# Reading the interface of a minibinder for 3-hydroxyacyl-CoA dehydrogenase

The target is 3-hydroxyacyl-CoA dehydrogenase from an Actinomycetes bacterium.

Target sequence: MKEKEKPEQSKEARPTVKKPGAKRPRVVKNKIQEADYFGEQYCKTEELESPDKLLRMLAPAIVEVIAGVRNISQLAAHLSEDVYLRLRDRSVKVAQERAKRGEATKAPQLRVGNMKKQEPRDGVVESVVLVQSATRTRAVTIRLEGINRRWRATSVSVI

Starting binder: MKYTEKEVSNIAIPVKRNSKTVFEFFKELTKIVEEKNDPDFAIKISKPLEEIFSDDFDFTIKLQ

In silico complex, binder last:
Amino acid sequence: MKEKEKPEQSKEARPTVKKPGAKRPRVVKNKIQEADYFGEQYCKTEELESPDKLLRMLAPAIVEVIAGVRNISQLAAHLSEDVYLRLRDRSVKVAQERAKRGEATKAPQLRVGNMKKQEPRDGVVESVVLVQSATRTRAVTIRLEGINRRWRATSVSVI
Amino acid sequence: MKYTEKEVSNIAIPVKRNSKTVFEFFKELTKIVEEKNDPDFAIKISKPLEEIFSDDFDFTIKLQ
Repeated sequence: MKEKEKPEQSKEARPTVKKPGAKRPRVVKNKIQEADYFGEQYCKTEELESPDKLLRMLAPAIVEVIAGVRNISQLAAHLSEDVYLRLRDRSVKVAQERAKRGEATKAPQLRVGNMKKQEPRDGVVESVVLVQSATRTRAVTIRLEGINRRWRATSVSVI
Repeated sequence: MKYTEKEVSNIAIPVKRNSKTVFEFFKELTKIVEEKNDPDFAIKISKPLEEIFSDDFDFTIKLQ
């Protein structure tokens, strides 16, 4: 019995890597290239810069977006799509209520106050940043996740 | 509707008791502030934020 090893039957049944109908112009031996092909890559904390400067920038900037004095597109690179859309919608609603009352948009003077953060797991930071103005203190909650070698805010709330 | 500081604290205490972290507490408190949609409530809840923020987060009650 001449045994021609079936070149690829048992192997190609494996996940898509084993090429059922797959286009495999160059079989990639480097797992990094496969991860890039499949989209977002979550990162460990040690692969990322300290989140502190980003958190201190984002917290007051988010308050400014809601107040209508900062364009949310300036923050887009730091926000997940869900957070972006929620903040945009809140900013629009606040602006509509101000217009109904005939009130002008006023830029708050903000100071970053105390911050607490913790790492509930590798590559995730959860924080609360106090943002102070002349009229009140607000608490901004920010969850960051390391995605594609950057911190990305995946949850935000503002009191 | 006007809120007293005591009424505000009575709303915040259960939220703190049911929260494991300061992050969770402020996130949940924000939902209540948004639901109330009342500027007086929002201003009065803002007053204790520095004190609440300074507390260690365990089940010891420090809102009163």

All structures and effects here are computed, not measured, with each outcome resting on how a structure prediction model rates the interface.

## The aromatic side chains and their neighbors

What does p.Phe26Arg/p.Lys27Arg/p.Phe53Leu do to the starting binder, our first baseline? Binder Phe26 rests on target Val128, Ala139 and Ile159, and Lys27 hydrogen-bonds to target Ser155. Binder Phe53 covers target Asn114, Met115, Lys116, Val128 and Leu130, with a backbone hydrogen bond to Lys116.

The mutant scores far below the baseline and is dropped. It cannot be placed reliably on the target. Burying arginine among nonpolar side chains is a plausible cause, though the other substitutions may contribute.

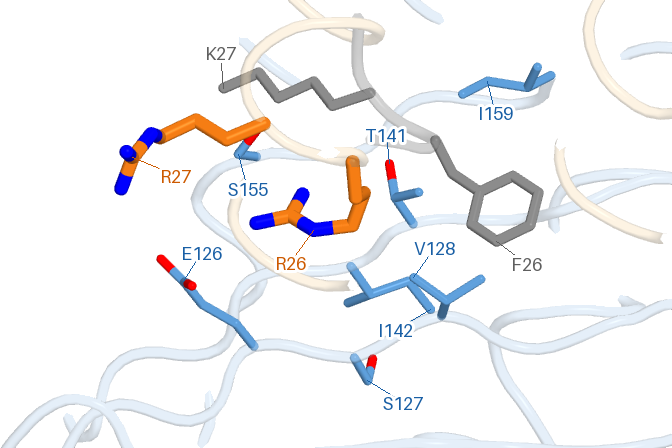
The p.Phe26Arg/p.Lys27Arg sites, with old side chains gray, new ones orange, and target residues, including Val128, Ser155 and Ile159, blue. These views use one predicted model apiece and draw its polar contacts as dashes; a bond that most other predictions lack is treated as absent in the text.

How does p.Leu49Trp/p.Phe53Trp fare? Binder Leu49 lies against target Thr137 and Arg138, a helical turn from the binder's Phe53.

Predicted binding is about unchanged, so the baseline stays. Binder Trp49 only grazes target Leu130, while Trp53 keeps target Lys116, Val128 and Leu130 but loses the backbone hydrogen bond. New contacts may compensate: binder Lys44 meets target Arg136, and binder Ile45 meets target Thr137 and Ala139.

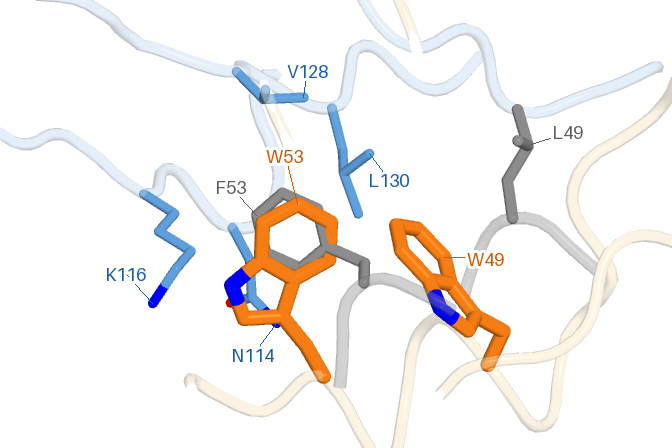
The p.Leu49Trp/p.Phe53Trp sites near target Lys116, Val128 and Leu130, with the old binder laid onto the new pose.

What follows from p.Phe23Met/p.Glu34Lys? Binder Phe23 spans two target strands, at Glu126 to Val128 and Thr141 to Arg143. Binder Glu34 forms a salt bridge with target Arg90.

The calculation disfavors this mutant. Methionine retains only target Glu126, Thr141 and Arg143, and lysine finds no lasting partner. Both the loss of a broad ring and the reversal of a paired charge could matter.

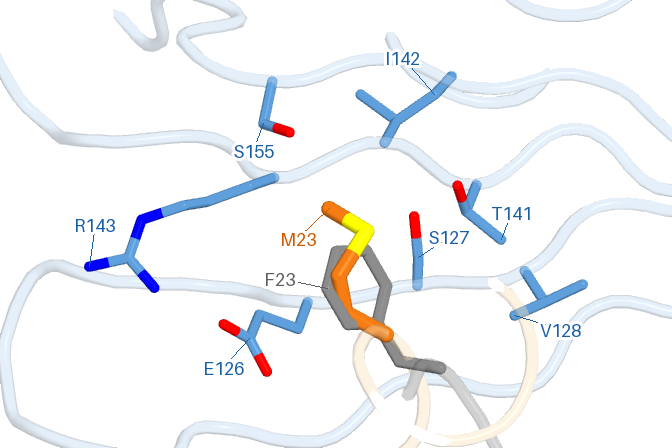
The p.Phe23Met substitution among target Glu126, Val128, Thr141 and Arg143.

What about p.Ser46Tyr/p.Phe53Tyr? Binder Ser46 brushes target Arg136 and Thr137, while the binder's Phe53 ring sits on target Val128 and Leu130.

The mutant scores below the baseline, and its position on the target is uncertain. Tryptophan was tolerated at binder position 53, so size alone there seems an unlikely cause. The added hydroxyl, or the bulk at position 46, may be responsible.

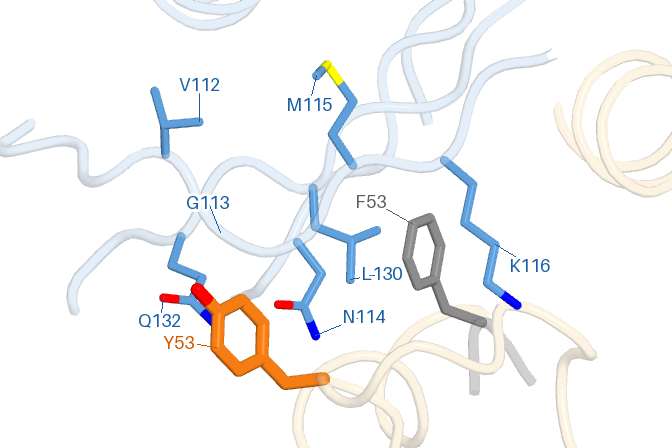
The p.Phe53Tyr substitution near target Asn114, Lys116 and Leu130, with the mutant laid onto the baseline pose.

Does p.Lys27Tyr/p.Val33Ile change the prediction? Binder Lys27 hydrogen-bonds to target Ser155, whereas binder Val33 has no consistent contact.

Predicted binding is much weaker, and no dependable arrangement emerges. A rigid tyrosine may fit poorly where flexible lysine reached the serine, but the isoleucine's effect cannot be separated.

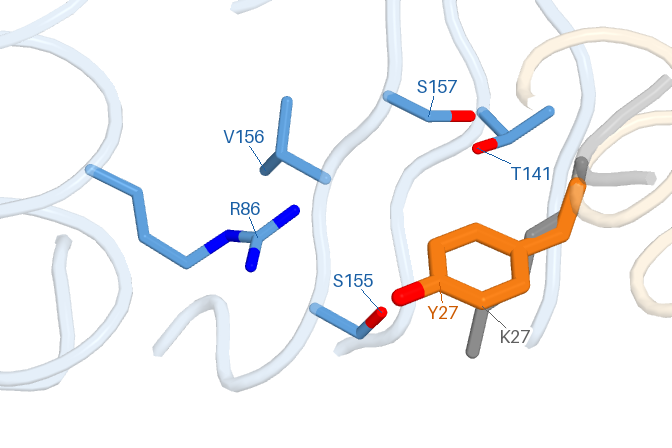
The p.Lys27Tyr substitution beside target Arg86, Ser155 and Ser157.

How does the binder respond to p.Phe26Pro/p.Leu29Gln? Both original residues belong to its second helix and touch target Ile159.

The mutant is strongly disfavored, and the model cannot settle on a placement. Proline lacks the backbone amide hydrogen a helix uses, and glutamine makes a greasy contact polar, so both helix shape and packing probably suffer.

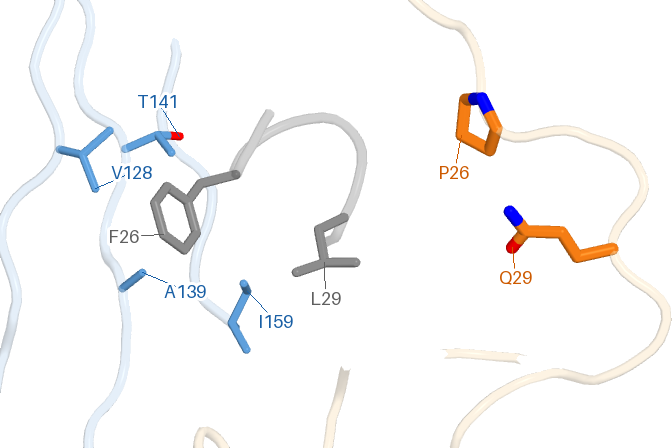
The p.Phe26Pro/p.Leu29Gln sites near target Val128, Ala139 and Ile159, with the mutant laid onto the baseline pose.

What happens with p.Phe23Leu/p.Phe26Ala/p.Phe53Thr? These binder phenylalanines all converge on target Val128.

The result falls far below the baseline, with no trustworthy complex to inspect. Smaller side chains presumably cover too little of the target's strands, although no single ring can be blamed.

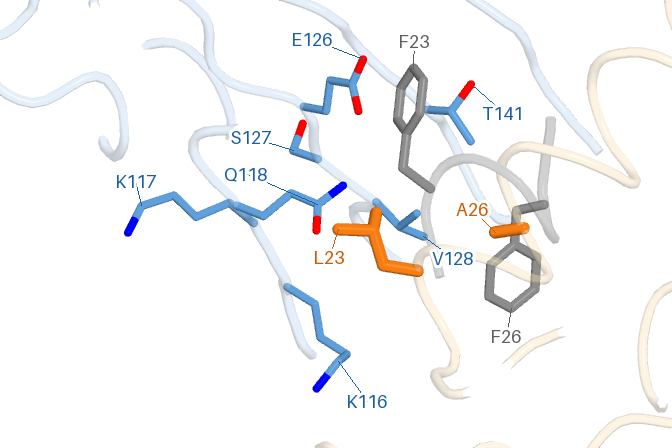
The p.Phe23Leu/p.Phe26Ala sites with target Glu126, Val128 and Thr141.

Where does p.Phe26Tyr/p.Ser54Lys land? Binder Phe26 occupies the nonpolar patch around target Ala139, and binder Ser54 lightly touches target Lys116.

Predicted binding is weaker, and the docking is too uncertain to read. The tyrosine hydroxyl may lack a partner in that patch, or the new lysine may repel the target's.

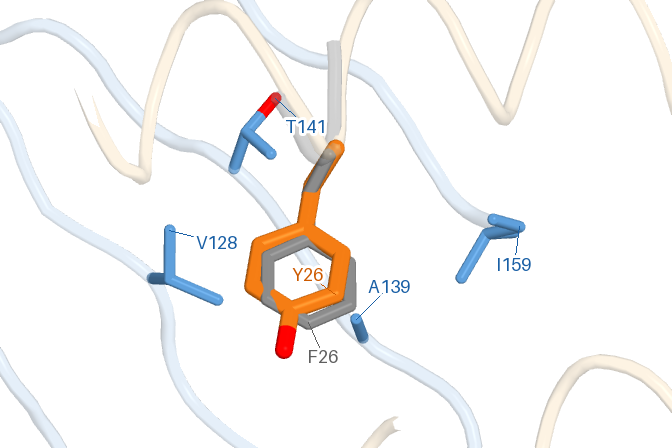
The p.Phe26Tyr substitution with target Val128, Ala139 and Ile159.

## Polar contacts and the nonpolar patch

What is the effect of p.Thr30Lys/p.Asp40Asn/p.Ser46Glu? Binder Thr30 nestles against target Ser157, Val158 and Ile159. Binder Asp40 has no regular partner, and Ser46 skims target Arg136 and Thr137.

The calculation heavily disfavors the mutant and offers no reliable pose. Lysine may be too long for threonine's place, but without contacts this remains a guess.

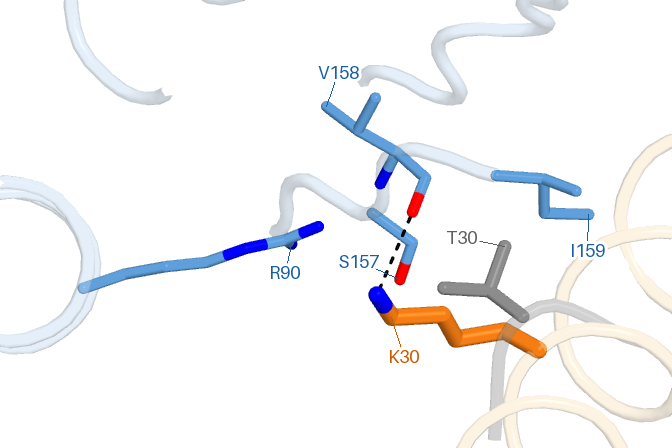
The p.Thr30Lys substitution near target Arg90, Ser157 and Ile159.

How does p.Glu50Gln/p.Asp55Tyr compare? Binder Glu50 leans on target Leu130 and hydrogen-bonds to target Gln132. Asp55, in a binder loop, just reaches target Lys116.

The mutant scores level with the baseline and is not kept. Glutamine makes only glancing contact with target Leu130, Gln132 and Thr137, and tyrosine makes nothing lasting. Neither acidic group appears essential.

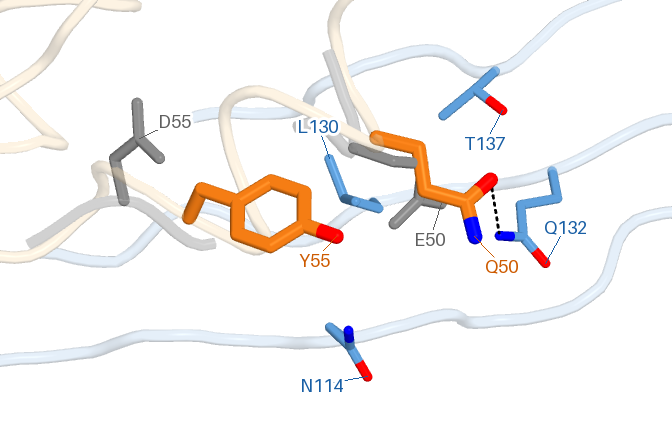
The p.Glu50Gln/p.Asp55Tyr sites with target Leu130, Gln132 and Thr137.

What comes of p.Phe23His/p.Ser54Asp? Binder Phe23 bridges the target strands carrying Val128 and Ile142, and binder Ser54 sits at the edge of target Lys116.

The mutant scores below the baseline. Histidine keeps target Glu126, Ser127 and Thr141 but loses Val128, Ile142 and Arg143, and aspartate forms no steady salt bridge. The smaller, more polar ring probably covers this surface less well.

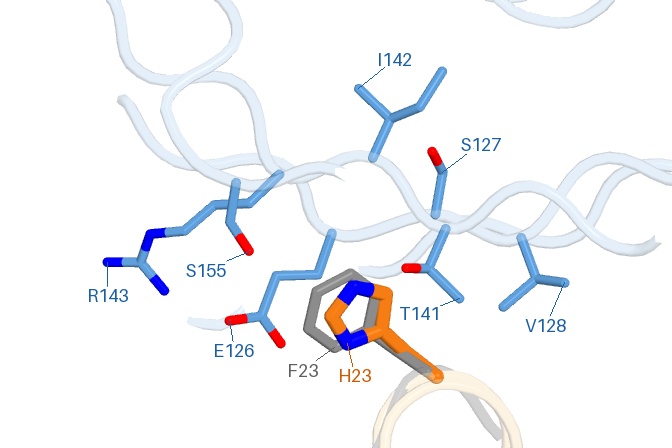
The p.Phe23His substitution among target Glu126, Ser127, Thr141 and Arg143.

And what of p.Phe26His/p.Phe53Glu? Binder Phe26 covers target Val128, Ala139 and Ile159, while binder Phe53 shares Val128 and extends to target Leu130.

Predicted binding is far weaker, with no convincing placement. Polar or charged groups are costly to remove from water, which likely makes them poor partners for these hydrophobic residues.

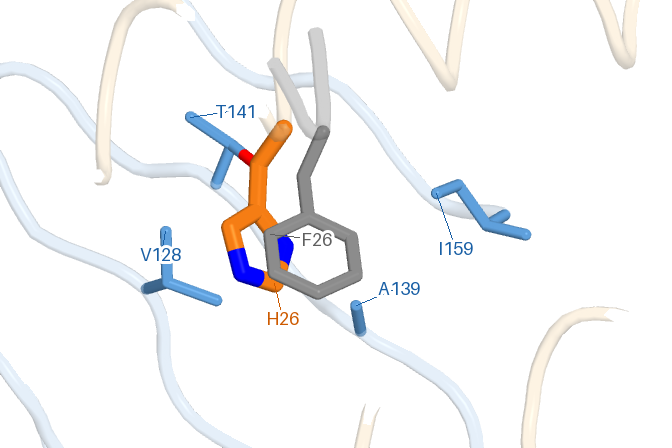
The p.Phe26His substitution beside target Val128, Ala139 and Ile159.

## Around the target's Arg136 and C-terminal end

What does p.Leu49Val/p.Ser54Asn do? The baseline is still the starting binder, whose Leu49 contacts target Thr137 and Arg138 and whose Ser54 grazes target Lys116.

The calculation favors this mutant, which becomes the baseline. Valine touches target Thr137 and Ala139, asparagine still only grazes Lys116, and binder Val33 now reaches target Ile159. The shorter valine may let the helices seat differently, though neither substitution is tested alone.

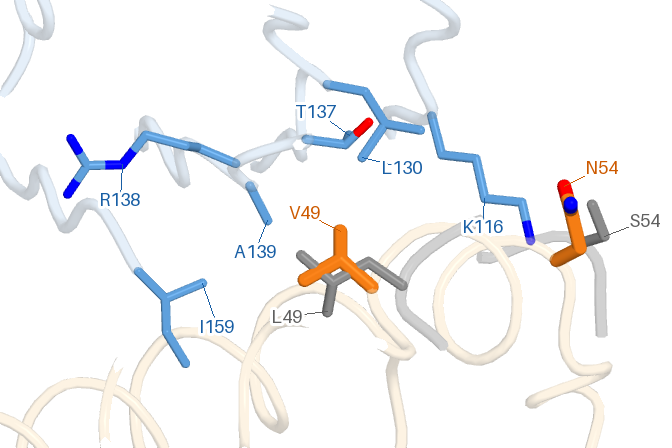
The p.Leu49Val/p.Ser54Asn sites with target Lys116, Thr137, Ala139 and Ile159.

How does p.Asn10Lys/p.Ser46Lys/p.Glu51Lys fare? In the new baseline, binder Ser46 hydrogen-bonds to target Arg136, while binder Asn10 and Glu51 have no stable target partners.

Predicted binding is weaker. Binder Lys46 touches target Ile159 but lies close to the positive charges of target Arg136 and Arg138, and the other new lysines remain unengaged. Repulsion in place of a hydrogen bond is a likely cost.

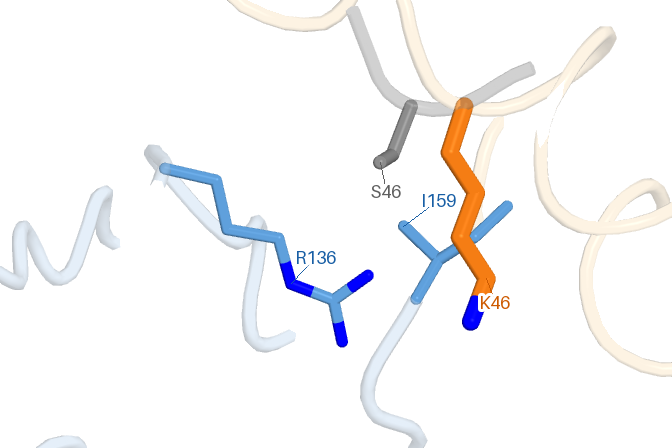
The p.Ser46Lys substitution with target Arg136 and Ile159.

What happens with p.Thr30Pro/p.Ser46Lys? Binder Thr30 now rests on target Ser157, and binder Ser46 has its bond to target Arg136.

The mutant scores far below the baseline. Proline meets target Ile159, and lysine lies against Arg136 without the hydrogen bond. Binder Phe23 leaves target Thr141 and Ile142 for Lys116, Lys117 and Gln118, suggesting that the substitutions together displace the second helix.

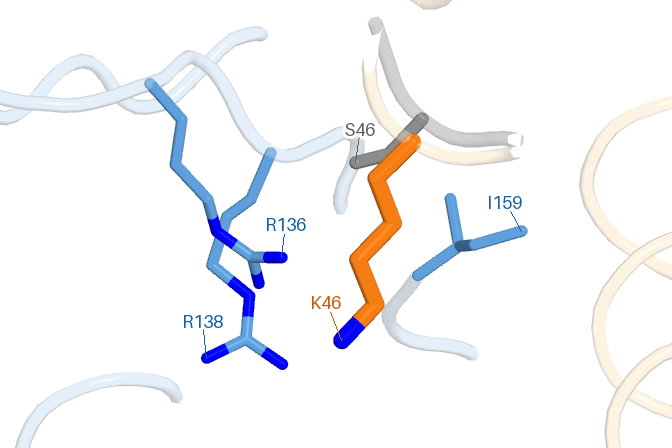
The p.Ser46Lys substitution near target Arg136, Arg138 and Ile159.

What about p.Thr30Pro/p.Asp55Met/p.Asp58Glu? Binder Thr30 contacts target Ser157, binder Asp55 skims target Lys116, and binder Asp58 has no persistent contact.

The calculation disfavors it. Proline touches target Ser157, Val158 and Ile159, the loop substitutions add nothing, and binder Thr21 loses target Gln118. Helix strain from proline may outweigh its wider contact.

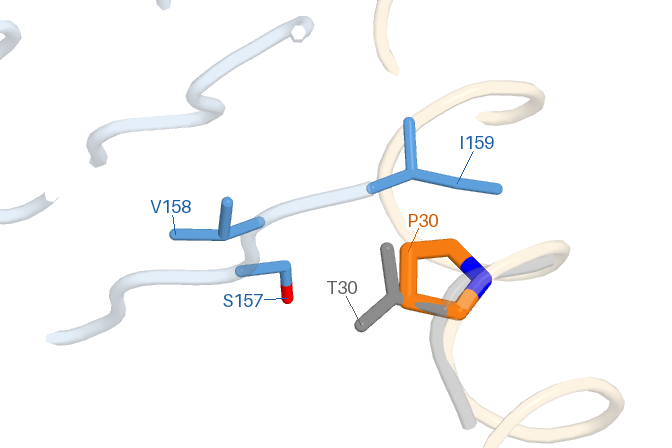
The p.Thr30Pro substitution against target Ser157, Val158 and Ile159.

Does p.Ile43Tyr/p.Glu50His shift the result? Binder Ile43 has no regular target contact, while binder Glu50 now hydrogen-bonds to target Gln132 and Thr137.

The mutant scores below the baseline. Histidine keeps the bond to Thr137 but loses Gln132, tyrosine gains no partner, and binder Val49 parts from target Ala139. Since the Gln132 bond seemed dispensable earlier, disturbed packing may matter more.

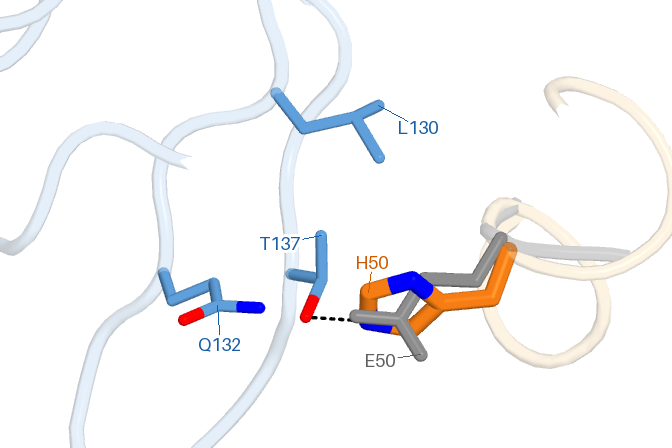
The p.Glu50His substitution beside target Leu130, Gln132 and Thr137.

## The start of the binder's second helix

What follows from p.Ala12Ile/p.Thr21Ser/p.Val22Leu? Binder Ala12 makes no steady contact, binder Thr21 touches target Gln118, and binder Val22 sits on target Val128.

Predicted binding is stronger, and the substitutions are kept. Leucine stays on Val128, serine only brushes target Gln118 and Glu126, and isoleucine has no lasting target partner. Binder Phe23 gives up target Val128. The longer leucine may fill that space better, but the contacts do not clearly explain the gain.

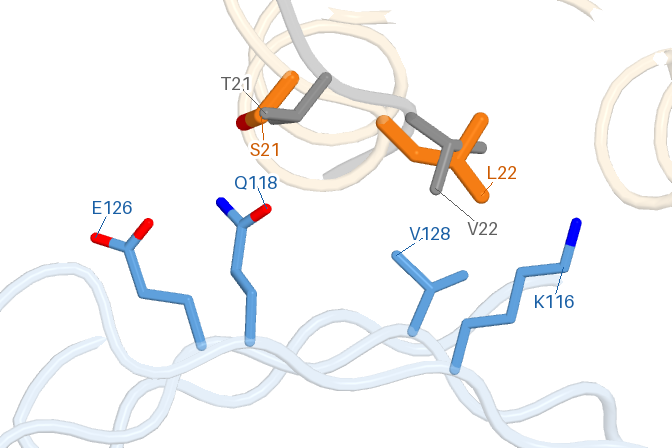
The p.Thr21Ser/p.Val22Leu sites with target Gln118, Glu126 and Val128.

## The whole interface

The best design carries p.Ala12Ile/p.Thr21Ser/p.Val22Leu/p.Leu49Val/p.Ser54Asn. It scores far above the starting binder, and its interface is predicted with confidence.

Final binder: MKYTEKEVSNIIIPVKRNSKSLFEFFKELTKIVEEKNDPDFAIKISKPVEEIFNDDFDFTIKLQ

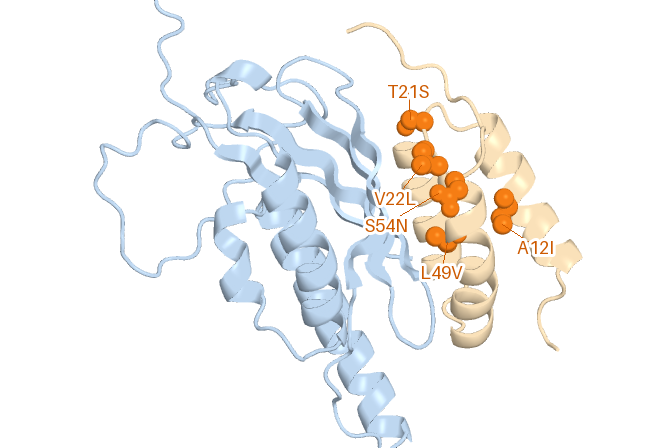
The final complex, with the target pale blue, the binder pale orange, and side chains that differ from the start as orange spheres.

The predictions favor a binder that covers the target's strands with hydrophobic rings: Phe23 over target Thr141 and Ile142, Phe26 over target Val128 and Ala139, and Phe53 over target Lys116 and Leu130. Aliphatic binder residues surround them, with Leu22 on target Val128, Leu29 on target Ile159 and a compact Val49 on target Ala139. The favored designs also retain binder Lys27 for target Ser155, Thr30 for target Ser157, and acidic Glu34 for target Arg90.

The calculation disfavors mutants with smaller or more polar replacements for the rings, proline in the second helix, or positive charge facing target Arg136 and Arg138. Every mutant combines substitutions, so these preferences for individual positions remain inferences.